# Nanobody substitutions against a carrier domain-containing protein

Target, a carrier domain-containing protein from Eubacteriales: MIEQIEKNEKLDVVENEVKKAIEANLDMLYSDIRPDLDLSSINIDSMSFIKICASLETTFNFIFDDEMLAISSFKTLEDFISYVKSRAQI

Starting nanobody (VHH): QVQLVEYGGGSVQAGGYLRLSCVASGSTISNYYFGWYRQAPGKERELVASITPSGFTIYADSVKGRFTISRDNAKNTVYLQMNSLKPEDTAVYYCAAVDRSNPDDDYWGQGTQVTVSS

Predicted structure:
């Protein structure tokens, strides 16, 4: 029970940090950064996306797979968050 | 802490080629992401190509198969080889960089004009 609660809190931290990195580098309101956001529907500058990725690398101490540095590798924000969760060893 | 200068712009007829260089100074570039951007008159700046520290490349659909980005870390230089040029490629081309270790900062060159006449 306690171990599962702590694990869920760590996973919530990953989602929160991803949203913060997006808010810091994109002109989006935090409230509009939802899991079902279609990443192909927003006009993200690739430099802004690379800055988001590099920020998360620093925060969670991992390196993105090269092909995942393209926004087109993800359909939704949830897909991106899931990738980060899989790489962050929390 | 890195400065970027673009070289190699100019005028060329459609179907021609140009090679742009982005020369970096003030830091070694092995840990930097690079991108080439372009801005035509009356249009928003757009990504043309980008390259990761490991050499992974990304291209805009409009230039795939015609343009090649590459890097030479020993020369502190990033290149854009532009083949089969079209009048639509006419723009100011900018080199941009982000240090992987300090992603809050980005660096931009002053740009170089590319003009493709029909």
């Amino acid at each position: 029970m306690i171990e599962q609660i702590e694990k869920n809190e760590k996973l919530d931290v990953v989602e929160n940090e991803v949203k913060k990195a997006i808010e810091a580098n994109l002109d989006m309101l935090y409230s509009d950064i939802r899991p079902d956001l279609d990443l192909s529907s927003i006009n993200i500058d690739s430099m802004s996306f690379i800055k988001i990725c590099a920020s998360l690398e620093t925060t969670f101490n991992f390196i993105f797979d090269d092909e995942m540095l393209a926004i087109s590798s993800f359909k939704t924000l949830e897909d991106f968050i899931s990738y980060v969760k899989s790489r962050a060893q929390i | 802490q890195v400065q970027l200068v673009e070289y190699g712009g100019g005028s060329v007829q459609a179907g021609g080629y140009l090679r742009l260089s982005c020369v970096a100074s003030g830091s070694t570039i092995s840990n930097y992401y690079f991108g080439w951007y372009r801005q035509a008159p009356g249009k928003e700046r757009e990504l043309v190509a980008s390259i990761t520290p490991s050499g992974f490349t990304i291209y805009a659909d409009s230039v795939k198969g015609r343009f090649t980005i590459s890097r030479d870390n020993a020369k502190n230089t990033v290149y854009l080889q532009m083949n089969s040029l079209k009048p639509e490629d006419t723009a100011v081309y900018y080199c941009a960089a982000v240090d992987r270790s300090n992603p809050d900062d980005d660096y931009w060159g002053q740009g170089t004009q590319v003009t493709v006449s029909s």

The site is mostly helical. The target offers hydrophobic side chains (Met47, Ile50, Ala54, Leu69), polar ones (Ser46, Ser55, Thr58) and charges (Asp45, Lys51, Glu57, Asp66, Glu67). The nanobody meets it with all three CDRs and with framework residues Tyr37 and Leu47. Numbering is sequential along each chain, not by an antibody scheme, and every substitution is in the nanobody.

All structures and outcomes here come from structure prediction, and no binding was measured.

## CDR1 and CDR2 beside the target's Leu69

Trial 1 makes Y33L, T52K and D104Q in the starting design, and predicted binding is greatly reduced. Originally, Tyr33 in CDR1 lies against target Ile50 and Leu69, Thr52 in CDR2 also meets that leucine, and Asp104 in CDR3 only grazes target Lys51. The variant has no reliable binding pose. A charged lysine beside a hydrophobic patch may be costly, but the three changes cannot be separated.

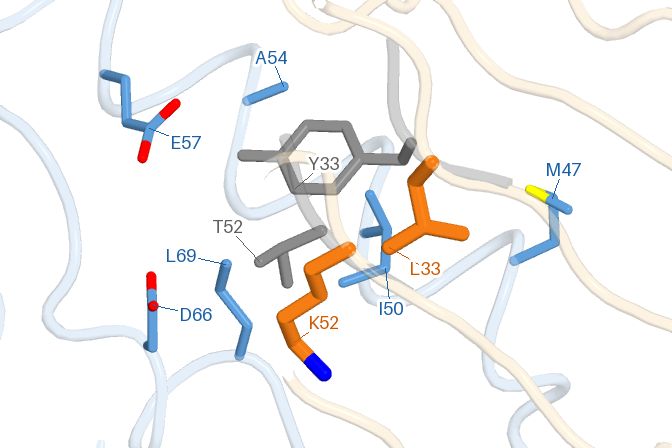
Y33L and T52K near target Ile50 and Leu69, with old side chains gray, new ones orange and target residues blue. Dashes in these pictures mark polar contacts in a single prediction; the text follows the consensus of the predictions, so the two can differ.

Trial 2 tests I58D in CDR2, leaving predicted binding unchanged. Ile58 rests on target Ala70, whereas aspartate hardly reaches it. That small hydrophobic contact appears dispensable, and the starting design remains the running best.

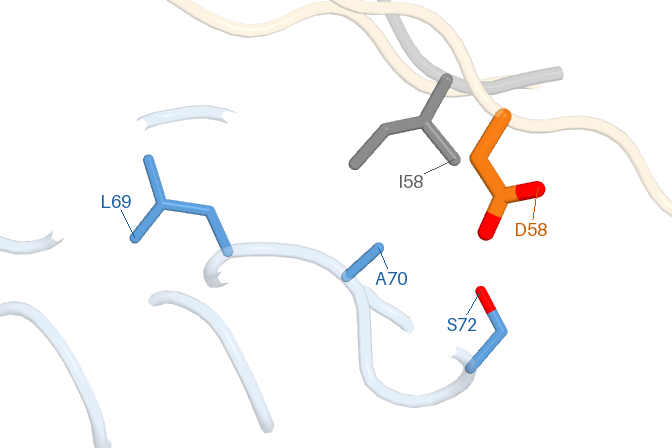
I58D with target Leu69, Ala70 and Ser72.

In trial 3, Y33V alone makes no real difference to predicted binding. Valine keeps the contact with target Ile50 and trades Leu69 for Met47, while the nanobody's Arg100 loses touch with target Ile63. A smaller hydrophobic residue can apparently serve here, but it is not carried forward.

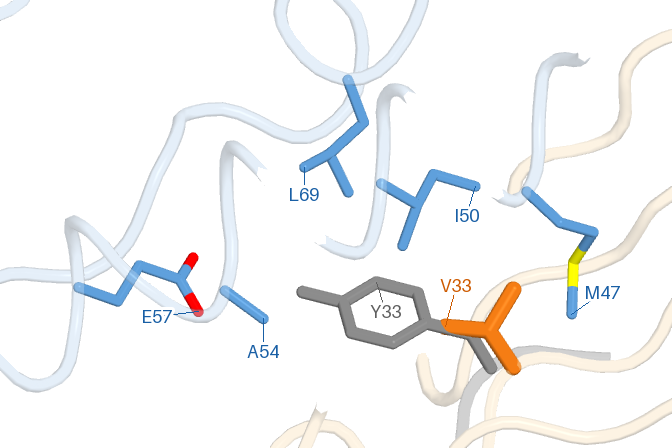
Y33V with target Met47, Ile50 and Leu69.

## Around the target's Ser46 and Met47

Trial 4 introduces A96I in CDR3, and predicted binding is improved. Alanine scarcely reaches target Met47, but the larger isoleucine sits against it, a natural pairing of nonpolar side chains.

The surroundings adjust too. Nanobody Leu47 gains contacts with target Asp45 and Met47, and nanobody Ser50 forms a hydrogen bond to target Ser46, although Tyr37 loses its bond to the methionine's backbone. The benefit may come from this whole region fitting better. A96I joins the running best.

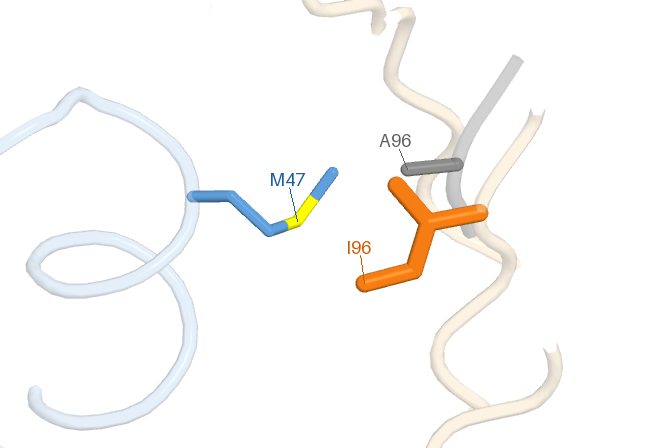
A96I beside target Met47.

With I58L in trial 5, predicted binding stays level. Ile58 now contacts target Ser46 as well as Ala70, and leucine does the same. The branching of this side chain seems to matter little, and isoleucine stays.

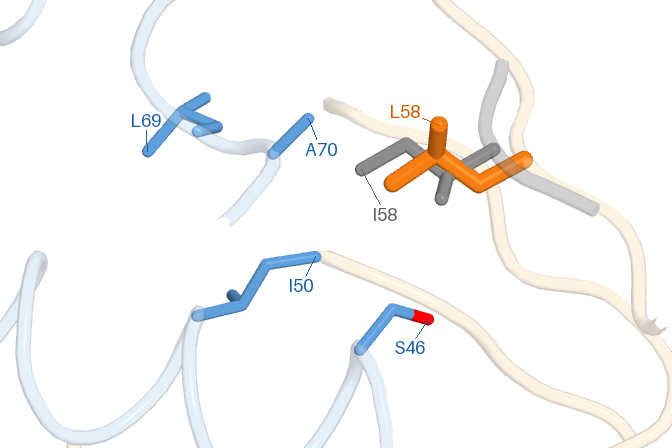
I58L with target Ser46, Ile50, Leu69 and Ala70.

Trial 6 combines Y33F, I58D and V98I, and the variant is predicted to bind more tightly. Tyr33, which in the running best contacts target Met47 and Ile50, becomes a phenylalanine against Ile50 and Leu69. Asp58 exchanges the isoleucine's contacts for a hydrogen bond to target Ser46. In CDR3, Ile98 meets target Met47 and Lys51, just as valine does.

A ring without a hydroxyl plausibly suits the hydrophobic patch, and a carboxylate is a good partner for serine. Still, I58D alone was neutral in the starting design, and no single substitution can take the credit. All three are carried forward.

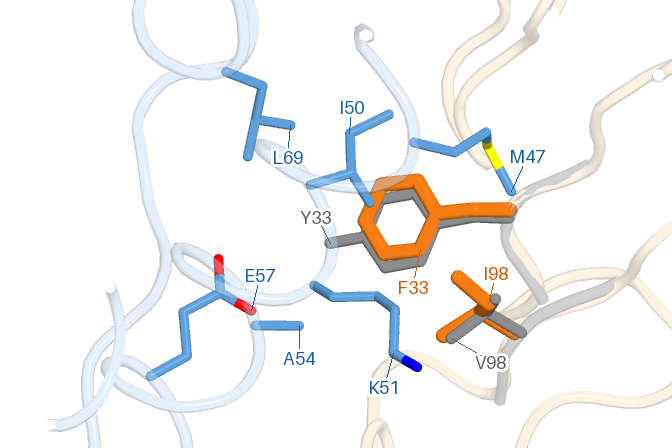
Y33F and V98I with target Met47, Ile50, Lys51 and Leu69.

## The middle of CDR3 and the base of CDR1

Trial 7 makes P103R, and predicted binding is sharply reduced. Pro103 sits against target Ala54 and Ser55. Arginine keeps Ala54, loses Ser55 and reaches target Thr58, to which it hydrogen-bonds, while nanobody Asp106 gains packing against target Lys51.

The contacts alone do not explain so large a drop. Proline may hold CDR3 in a useful shape, or a positive charge may be unwelcome near the target's lysine.

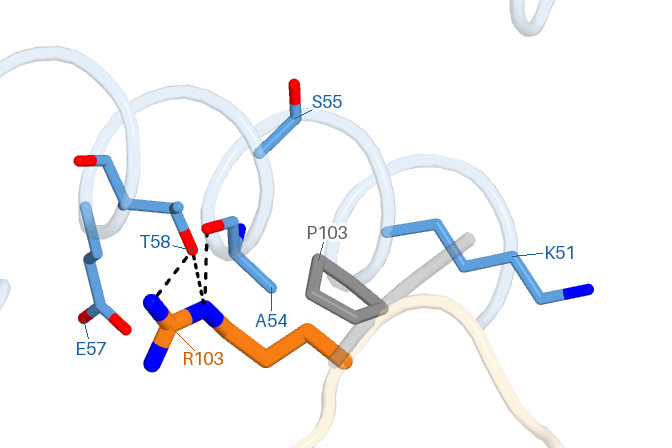
P103R with target Lys51, Ala54, Ser55 and Thr58.

Trial 8, F34L, leaves predicted binding where it was. Both side chains make only marginal contact with target Met47. This position usually points into a nanobody's core, where leucine may be an adequate replacement. Phe34 stays.

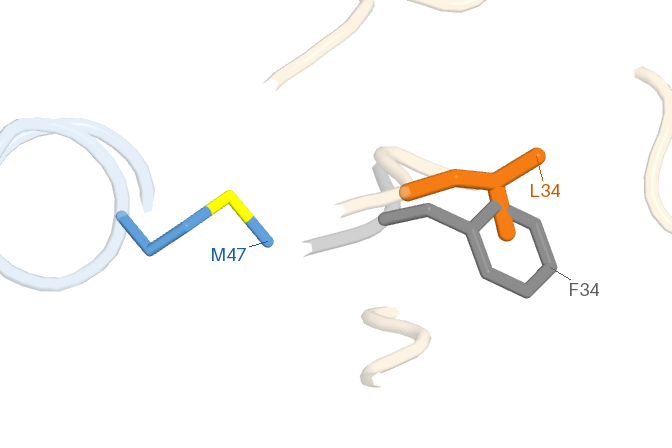
F34L near target Met47.

After G35N in trial 9, the nanobody is predicted to bind more weakly. Glycine only brushes target Met47, and asparagine comes near Ser46, Met47 and Ile50 without engaging any firmly. Meanwhile, nanobody Leu47 loses target Asp45 and Met47, and Asp58 loses its hydrogen bond to target Ser46, although Asp106 gains packing against target Lys51. The added side chain probably crowds a spot where the two proteins need to sit close.

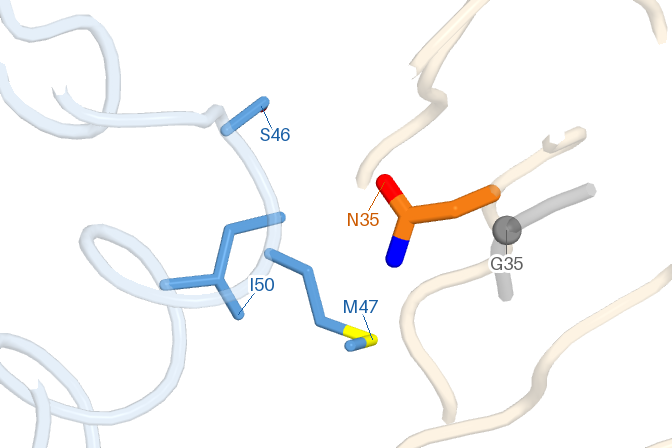
G35N with target Ser46, Met47 and Ile50.

Trial 10 tries S101T, with no appreciable change in predicted binding. Serine and threonine both lie at the fringe of the interface, just within reach of target Thr58. The extra methyl group finds little to contact, and Ser101 is retained.

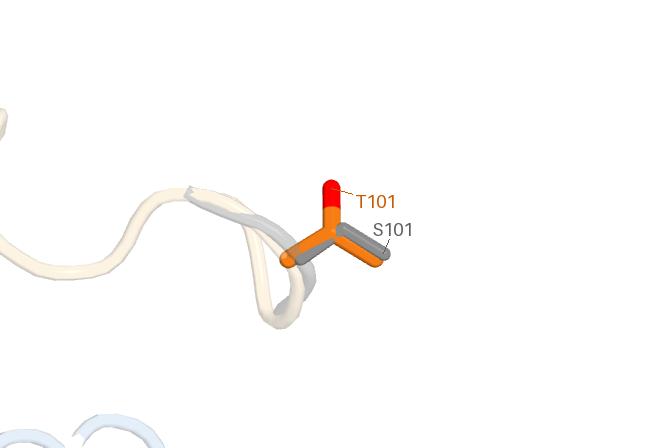
S101T, with no target residue near enough to be drawn.

## The target's charged residues and their neighbors

Trial 11 makes R100L, and predicted binding is greatly reduced. Arg100 in CDR3 forms a salt bridge with target Glu57, and with leucine there the complex no longer settles into a dependable pose. Since this is the only change, the arginine itself matters, most likely because its long, positive side chain pairs with the glutamate as leucine cannot.

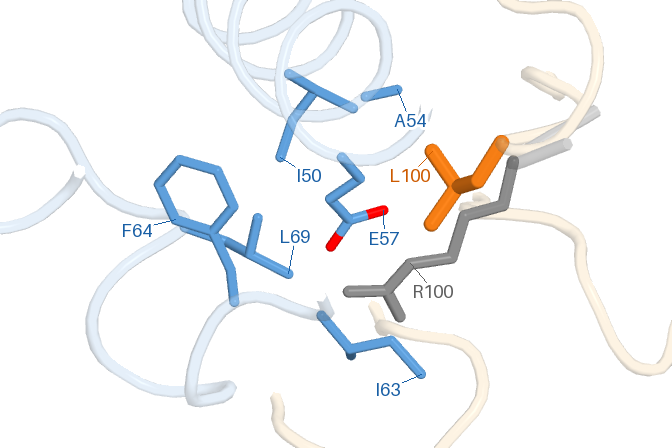
R100L with target Glu57, Ile63, Phe64 and Leu69.

Trial 12 brings together F33L, F56Y and R100Q, giving much weaker predicted binding. In the running best, Phe33 covers target Ile50 and Leu69, Phe56 in CDR2 lies along target Asp66 and Glu67, and Arg100 pairs with target Glu57. The variant cannot be placed with confidence. Glutamine is polar but uncharged, so the missing salt bridge could be explanation enough, though the other two changes may contribute.

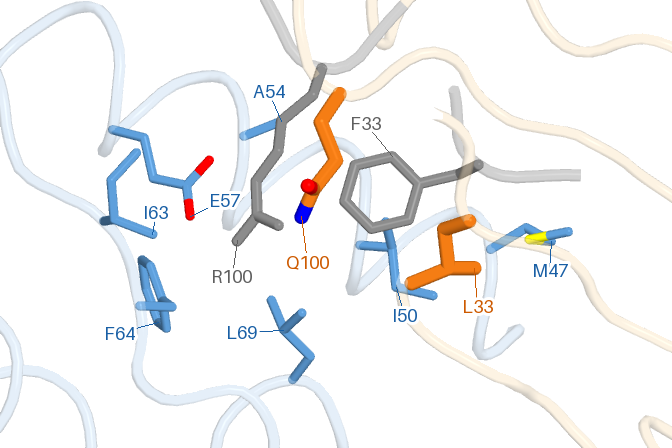
R100Q and F33L with target Ile50, Glu57 and Leu69.

In trial 13, F33L, P103I and D106M together reduce predicted binding steeply. They remove the ring against target Ile50 and Leu69, the proline against Ala54 and Ser55, and the salt bridge from nanobody Asp106 to target Lys51. No trustworthy pose emerges. Any of these losses could matter, and the new side chains, though hydrophobic, supply neither proline's rigidity nor aspartate's charge.

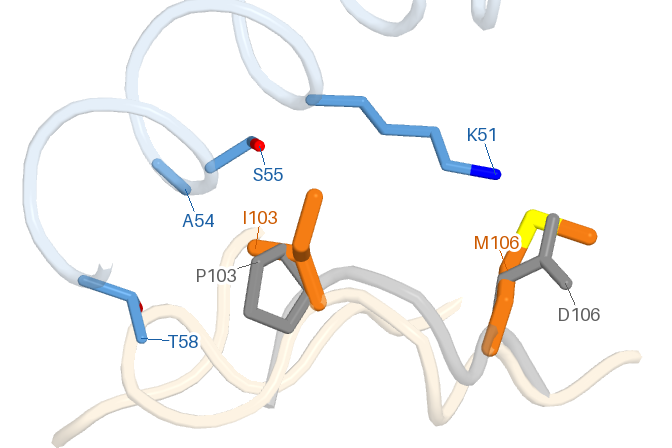
P103I and D106M with target Lys51, Ala54, Ser55 and Thr58, the variant being laid onto the earlier design's pose.

Trial 14 is the reversion I98V, and predicted binding is unchanged. Either residue contacts target Met47 and Lys51. This suggests that the extra carbon contributed little in trial 6, and that the gain came from position 33, position 58 or both. The running best keeps Ile98.

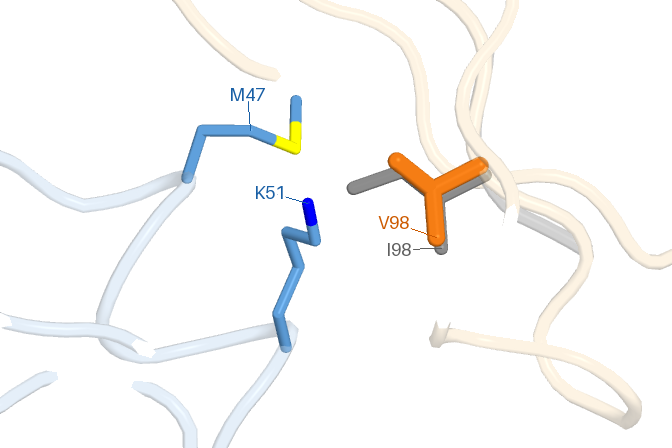
I98V with target Met47 and Lys51.

Trial 15 combines F33Y, F34V and S101G, and the variant is predicted to bind far more weakly. Tyrosine keeps the phenylalanine's contacts with target Ile50 and Leu69, and position 34 remains marginal to target Met47. Gly101 loses the serine's faint contact with target Thr58, and Pro103 slips off target Ser55.

These are small shifts for such a large effect. Valine might underfill the nanobody's core, glycine might loosen CDR3, or the restored hydroxyl might be unfavorable, but none is tested alone in this background.

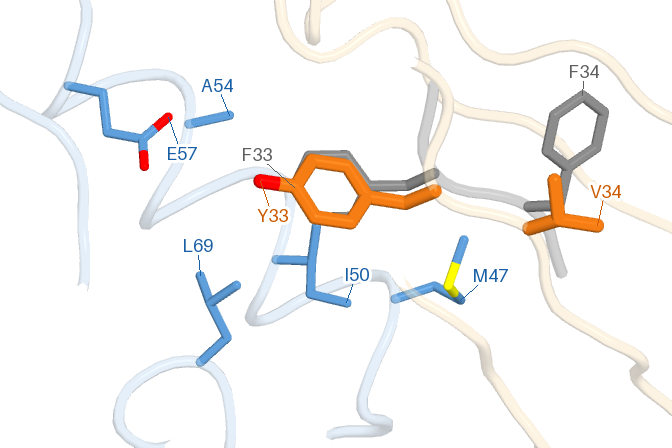
F33Y and F34V with target Met47, Ile50 and Leu69.

With S50D, I96Q and R100I in trial 16, predicted binding is heavily reduced. Beforehand, nanobody Ser50 hydrogen-bonds to target Ser46 and contacts Met47, Ile96 now only skims that methionine, and Arg100 pairs with target Glu57. Afterwards, the pose is too uncertain to read. Losing the arginine again offers a likely cause, perhaps compounded by placing a charge and an amide beside the methionine.

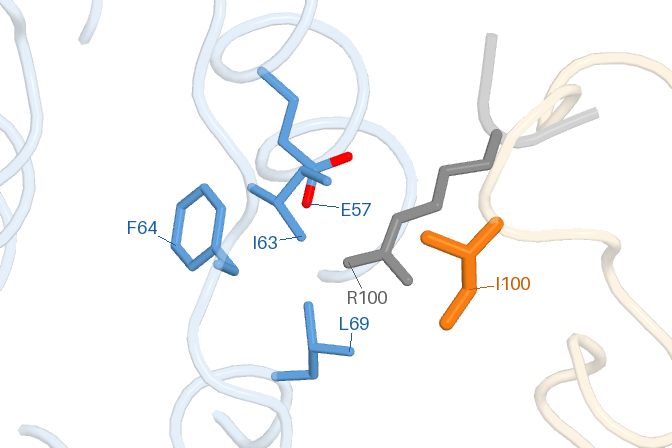
R100I with target Glu57, Ile63, Phe64 and Leu69.

Trial 17 makes F34W, I96F and D106Y, and predicted binding falls a long way. Trp34 stays as peripheral to target Met47 as phenylalanine, while Phe96 contacts it more fully than isoleucine. Tyr106 gives up the salt bridge to target Lys51 and finds no stable partner, and nanobody Leu47 loses target Asp45. The lost charge pair is a plausible cause, as is crowding from three larger side chains.

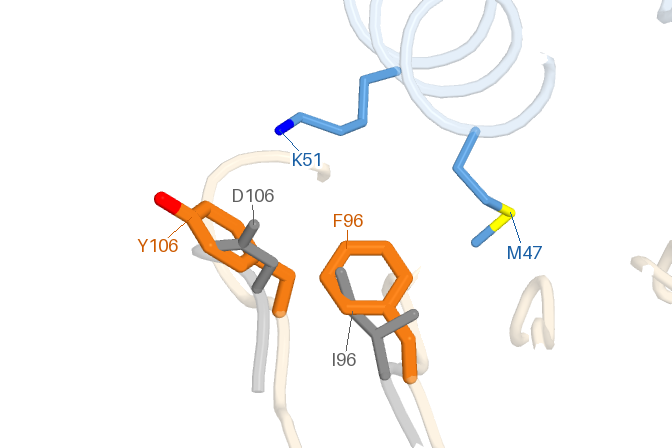
I96F and D106Y with target Met47 and Lys51.

Trial 18 tests F56R, and predicted binding is improved. Arginine lies along target Asp66 and Glu67, as phenylalanine does. No salt bridge appears, but a positive side chain beside two carboxylates probably offers an electrostatic attraction that the neutral ring lacks. F56R is carried forward.

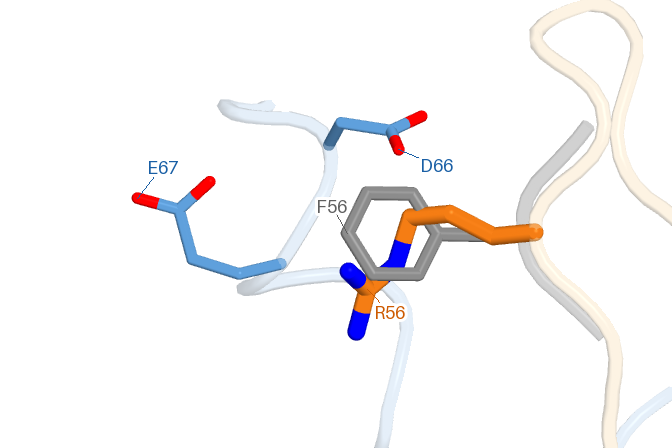
F56R with target Asp66 and Glu67.

## The whole interface

The best design overall carries Y33F, F56R, I58D, A96I and V98I. It is predicted to bind much more tightly than the starting nanobody, and its interface is modelled with confidence.

Final nanobody: QVQLVEYGGGSVQAGGYLRLSCVASGSTISNYFFGWYRQAPGKERELVASITPSGRTDYADSVKGRFTISRDNAKNTVYLQMNSLKPEDTAVYYCIAIDRSNPDDDYWGQGTQVTVSS

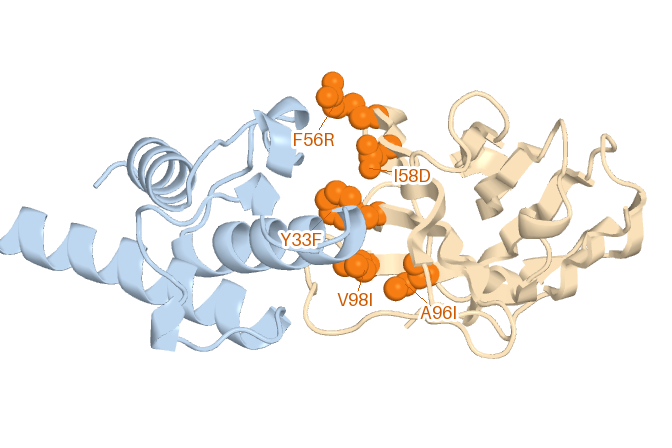
The final complex, with the target pale blue, the nanobody pale orange and side chains that differ from the start as orange spheres.

The predictions favor a hydrophobic center around the target's Met47, Ile50 and Leu69. Nanobody Phe33 spans all three in the final design, and isoleucine or valine serves at position 98. Isoleucine is preferred to alanine at 96, even though its direct contact with the methionine does not stay firm.

Around that center, they favor complementary charges. Arg100 opposite target Glu57 has the strongest support, and Arg56 suits target Asp66 and Glu67. Asp106 opposite target Lys51 looks worth keeping, although it is only ever replaced alongside other residues.

Polar contacts complete the modelled interface: nanobody Tyr37 hydrogen-bonds to target Asp45, nanobody Ser50 to target Ser46, and nanobody Ser54 to target Asp66. Position 58 is permissive, and the final Asp58 touches target Ser46 without retaining its hydrogen bond.

The predictions argue against removing the charge at nanobody position 100, putting arginine in place of Pro103, or filling the space at Gly35 with asparagine. Conservative changes at the margins, such as F34L and S101T, are tolerated but bring no predicted gain.